# Side-chain replacements in a minibinder against a mussel lectin

The target was the galactose-specific lectin nattectin-like from Mytilus trossulus, possibly a single domain of it.

Target sequence: MLKIQSDSLACPNGWLKNENKCYFYSDELKPWTDAKISCEADEGMLVEVDSKCENDFIKMSASMPRYWLGGTDQQKEGVWIWSHSQNVITFSDWAKRQPDNYKGREHCLELWNNNGLYWNDCPCHELRRFVCEKDLLN

Starting binder sequence: MKVDLEKLKGLNDEERKAYLRELAKAAGLPPEFDDVILAVVKYGTSAEEMVELIESQAEDYGNFFERLAQ

All structures and outcomes below were computed, so they are plausible predictions that no measurement has checked.

## Step 1: E to W at position 32, Q to M at 57, Y to Q at 61

In binder helix 3, E32 touched target M64 and made a backbone hydrogen bond with R129. In helix 4, Q57 hydrogen-bonded to the target's L127 backbone, while Y61 met M64 and P65 and bonded to R129. The variant ranked lower than the start. Binder W32 preserved its position's contacts, but M57 and Q61 lost their hydrogen bonds, a likely cost.

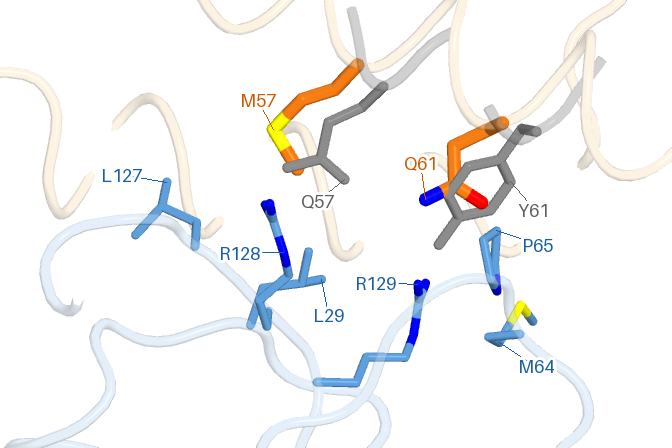
Replacements Y to Q at 61 and Q to M at 57 (old side chains gray, new orange) near target M64, P65, L127 and R129 (blue). Only one of the repeated predictions is pictured each time, with dashes for its possible hydrogen bonds; the text goes by what most predictions agree on, which may be fewer bonds.

## Step 2: E to Y at position 32, D to L at 60, Y to W at 61

Binder D60, in helix 4, formed a salt bridge with target R66 and a hydrogen bond with N114; binder E32 and Y61 both engaged target M64 and R129. Predicted binding was far weaker. Y32 had no lasting contact, L60 lay against target P65 and R66, and W61 kept only M64. Trading polar bonds for hydrophobic bulk probably hurt.

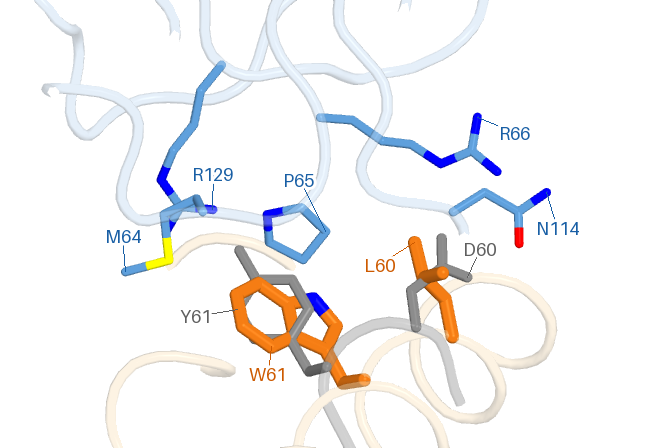
Y to W at 61 and D to L at 60, with target M64, P65, R66 and R129.

## Step 3: D to N at position 35

Binder D35, in helix 3, formed a salt bridge with target R129 but also sat against the negatively charged D27. The calculation favored the replacement, which became the current lead. N35 still touched target D27, and binder F64 gained contact with N114. Relieving charge repulsion apparently outweighed losing the salt bridge.

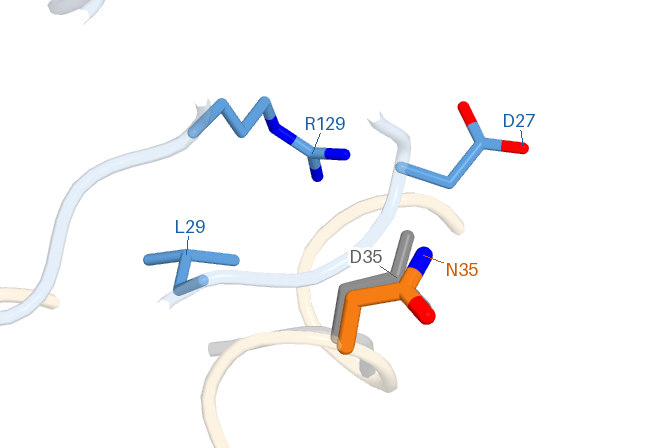
D to N at 35, with target D27, L29 and R129.

## Step 4: E to K at position 32, Y to W at 43, F to S at 64

Binder E32 met target M64 and R129. Y43, in helix 3, covered target K30, P31, D34 and L127 and hydrogen-bonded to D34. F64, in helix 4, spanned target S63, M64, P65, N113 and N114. This combination ranked far below the current lead. K32 retained its position's contacts, W43 lost target K30 and the hydrogen bond, and S64 reached only P65. Either aromatic replacement could have contributed.

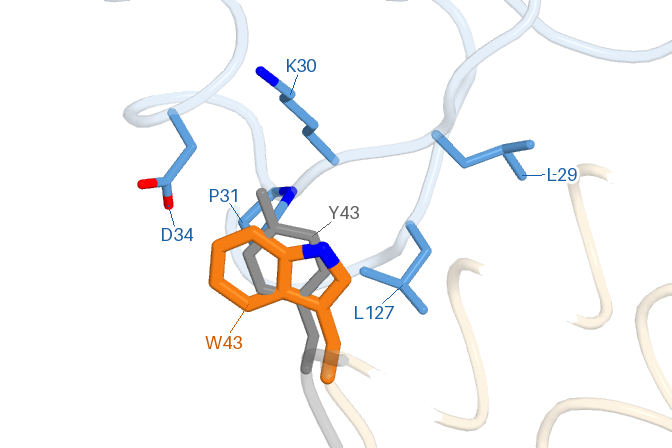
Y to W at 43, with target K30, P31, D34 and L127.

## Step 5: F to S at position 64

Binder F64, with its broad contact around target M64 and N113, was now replaced alone. The calculation strongly disfavored the change. Serine again touched only target P65, suggesting that a small polar group could not cover the surface the ring had buried.

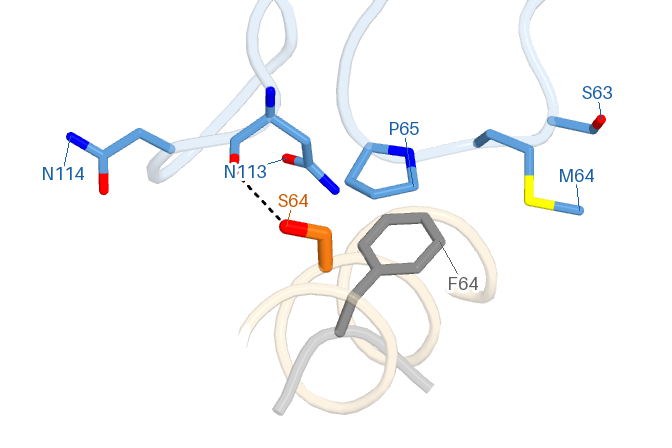
F to S at 64, with target S63, M64, P65, N113 and N114.

## Step 6: V to Y at position 36, F to Y at 64

Binder V36, in helix 3, rested on target L29, and F64 on the patch around target M64. Modelled binding weakened sharply. Y36 added target L127, but Y64 kept only P65 and N113, and binder E32 and Y43 lost their hydrogen bonds. The extra bulk may have shifted the helices, though neither replacement was tried alone.

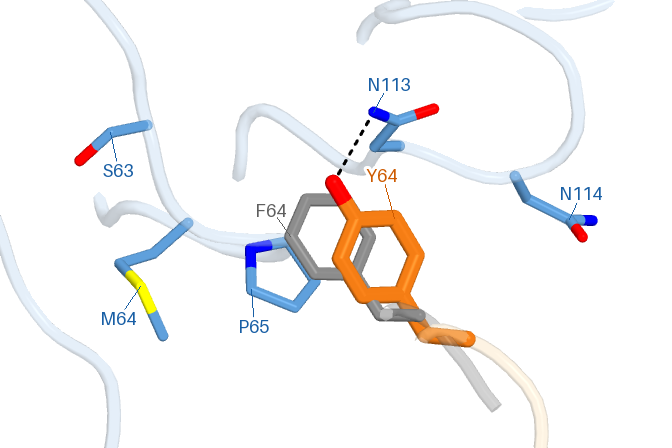
F to Y at 64, with target S63, M64, P65, N113 and N114.

## Step 7: V to M at position 40

Binder V40, in helix 3, only grazed target L127. Methionine ranked lower. Its contact with L127 stayed marginal, while binder D60 and F64 lost their hold on target N114, so the longer chain seemed to offer nothing in return.

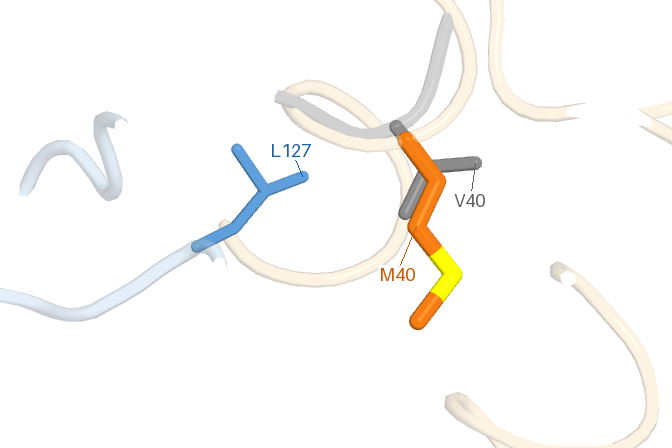
V to M at 40, beside target L127.

## Step 8: L to M at position 11, E to S at 32

Binder L11 lay in a loop without stable target contact, whereas E32 touched target M64 and made the backbone bond with R129. Predicted binding was stronger, and both replacements joined the current lead. M11 stayed off the interface, and S32 kept the backbone bond, which needs no glutamate side chain. The contacts did not explain the gain.

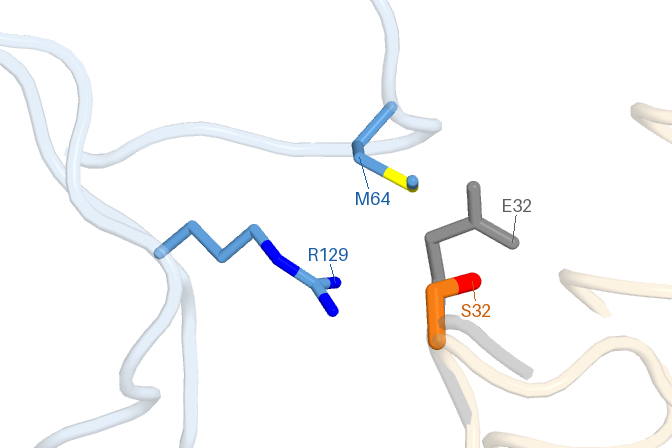
E to S at 32, with target M64 and R129.

## Step 9: N to K at position 35, D to E at 60, Y to F at 61

In the current lead, N35 touched target D27, D60 paired with target R66, and Y61 hydrogen-bonded to target R129. The trio was disfavored by the calculation. K35 stayed against D27, and E60 kept the salt bridge while adding a hydrogen bond to target W112. F61 touched target M64 but had no hydroxyl for R129, one possible cause of the decline.

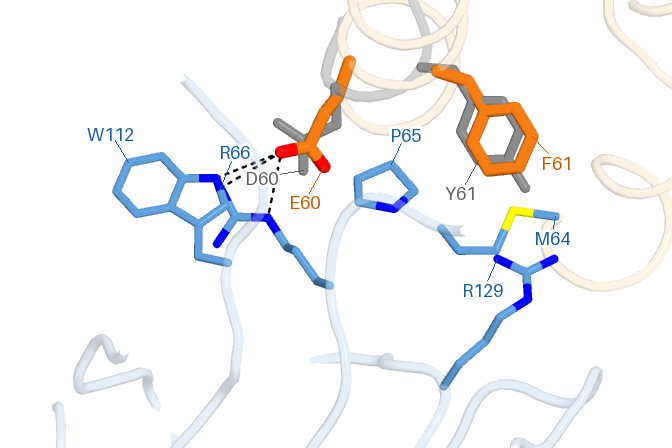
D to E at 60 and Y to F at 61, with target M64, R66, W112 and R129.

## Step 10: A to F at position 39

Binder A39, in helix 3, sat against target L29. With phenylalanine, the design ranked far lower. The binder could no longer be placed reliably, perhaps because a space suited to a methyl group could not admit a ring.

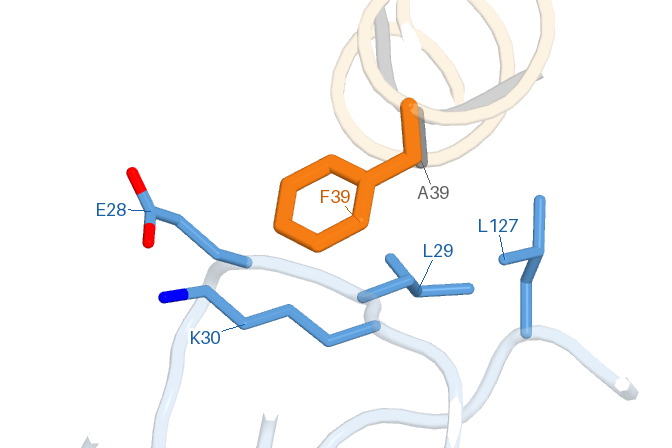
A to F at 39, overlaid on the earlier design's pose, with target E28, L29, K30 and L127.

## Step 11: N to R at position 35

Binder N35 lay next to the target's acidic D27. Arginine weakened predicted binding. It touched D27 without forming a salt bridge. Nearby target R129 may have made a positive charge unwelcome, which would also fit the lysine in step 9.

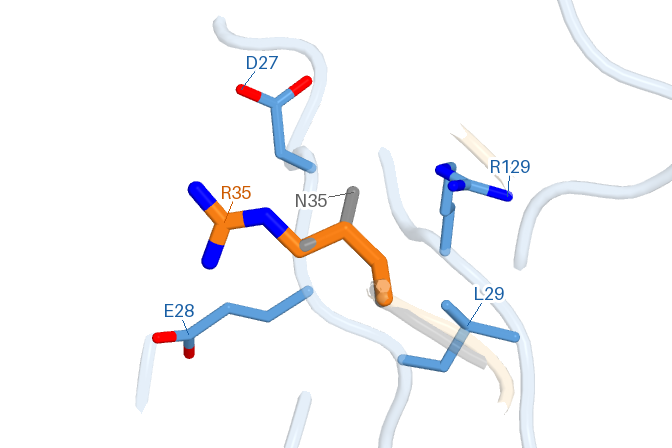
N to R at 35, with target D27, E28, L29 and R129.

## Step 12: F to I at position 64

Binder F64 covered target S63, M64, P65 and N113 in the current lead. The isoleucine variant ranked lower. Like serine, it reached only P65, so hydrophobicity apparently could not substitute for the breadth of a flat ring.

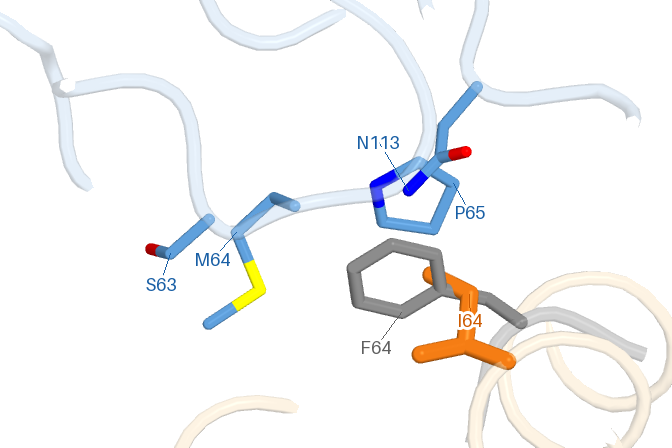
F to I at 64, with target S63, M64, P65 and N113.

## Step 13: D to N at position 60, Y to H at 61, F to L at 65

Along binder helix 4, D60 paired with target R66, Y61 bonded to target R129, and F65 brushed target M64. Binding was predicted to be much weaker. N60 scarcely reached R66, and neither H61 nor L65 held a lasting contact. Losing the salt bridge and hydrogen bond together plausibly loosened the interface.

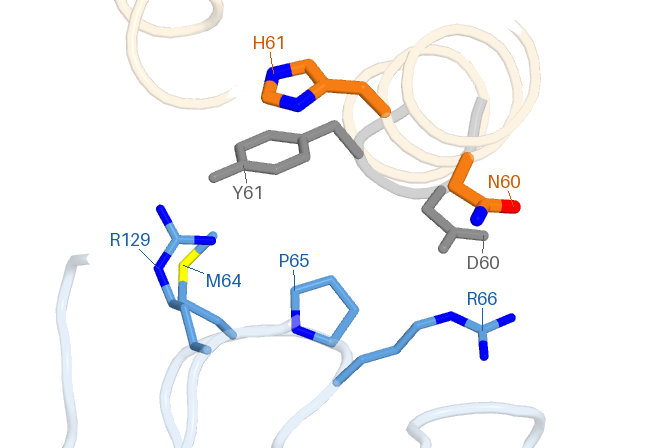
D to N at 60 and Y to H at 61, with target M64, P65, R66 and R129.

## Step 14: V to A at position 40, Y to E at 43

Binder V40 skimmed target L127, while Y43 lay across target K30, P31 and L127 and bonded to D34. The pair was heavily disfavored by the calculation. No dependable binding arrangement emerged. Exchanging a ring for a negative charge near target D34 was a plausible cause, although the alanine's effect was not separated.

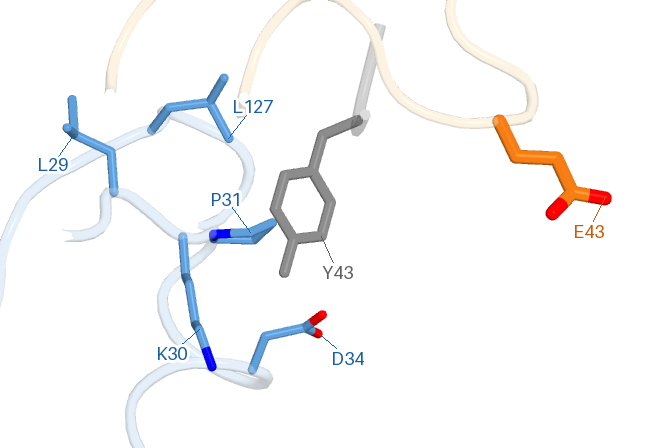
Y to E at 43, overlaid on the earlier design's pose, with target K30, P31, D34 and L127.

## Step 15: S to Q at position 32, Y to H at 43, D to L at 60

Binder S32 made the backbone bond with target R129, Y43 covered the patch around target P31, and D60 paired with target R66. The result ranked far lower. Its placement was too uncertain to read contacts from, but a smaller ring and a missing charge may have undermined both helices at once.

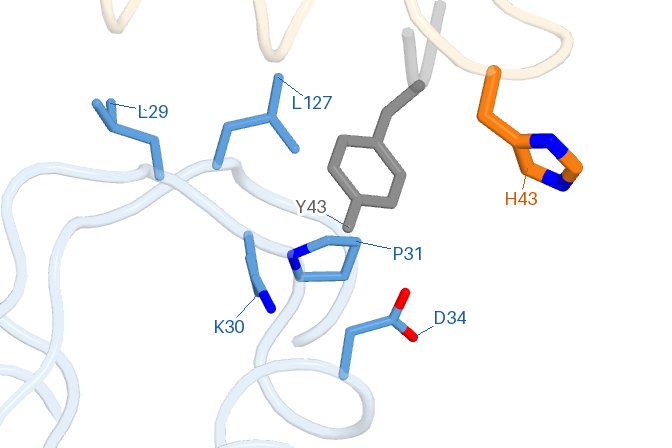
Y to H at 43, overlaid on the earlier design's pose, with target K30, P31, D34 and L127.

## Step 16: L to E at position 38, G to S at 44, L to R at 53

Binder L38, in helix 3, and G44, in a loop, had no persistent target contact; L53, in helix 4, lightly brushed target E126 and L127. The variant ranked higher and became the current lead. E38 and S44 remained off the interface, but R53 lay against target L127 and hydrogen-bonded to the H125 backbone. Arginine's long stem and polar tip offered a likely explanation, though its contribution was not isolated.

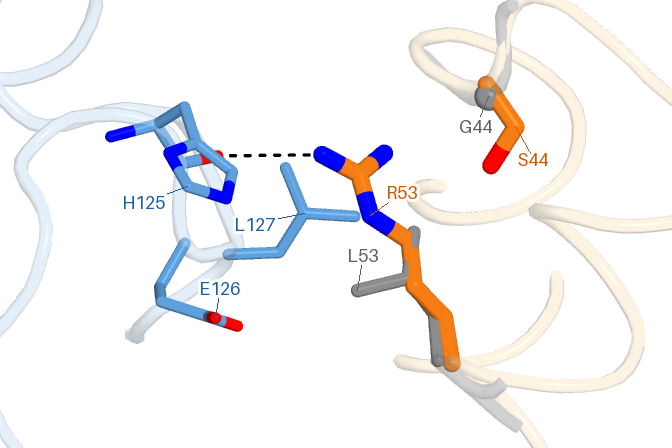
L to R at 53 and G to S at 44, with target H125, E126 and L127.

## The final design and what this target wants

The design from step 16 was the best overall and ranked far above the start. It carried the replacements from steps 3, 8 and 16, giving binder M11, S32, N35, E38, S44 and R53, and its interface was predicted with confidence.

Final binder sequence: MKVDLEKLKGMNDEERKAYLRELAKAAGLPPSFDNVIEAVVKYSTSAEEMVERIESQAEDYGNFFERLAQ

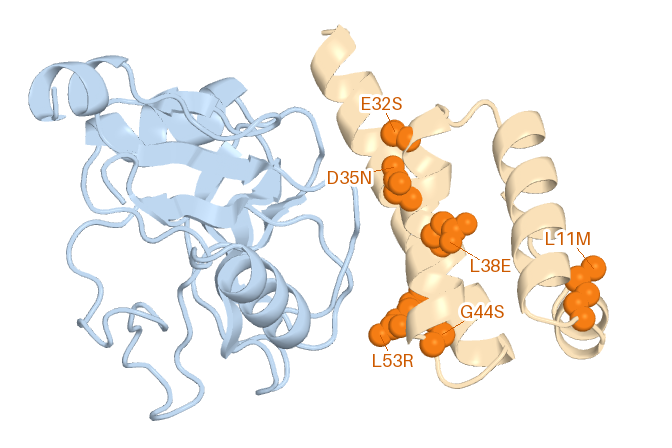
The whole final complex, with the target pale blue, the binder pale orange and side chains that differ from the start as orange spheres.

On binder helix 3, the predictions favored compact V36 and A39 against target L29, and tyrosine at 43 over target K30, P31 and L127. Neutral asparagine suited position 35, near the oppositely charged target D27 and R129. Serine sufficed at 32, where the bond with R129 used the backbone.

On helix 4, they favored phenylalanine at 64 across target S63, M64, P65 and N113. Combined replacements suggested, less directly, aspartate at 60 for target R66, tyrosine at 61 for target R129, and hydrogen-bonding R53 and Q57 for the target backbone at H125 and L127.

The calculations argued against a bulky ring at binder position 39, methionine at 40, a charge of either sign at 35, and giving up the ring at 64. Every combination that replaced binder Y43, D60 or Y61 also ranked lower.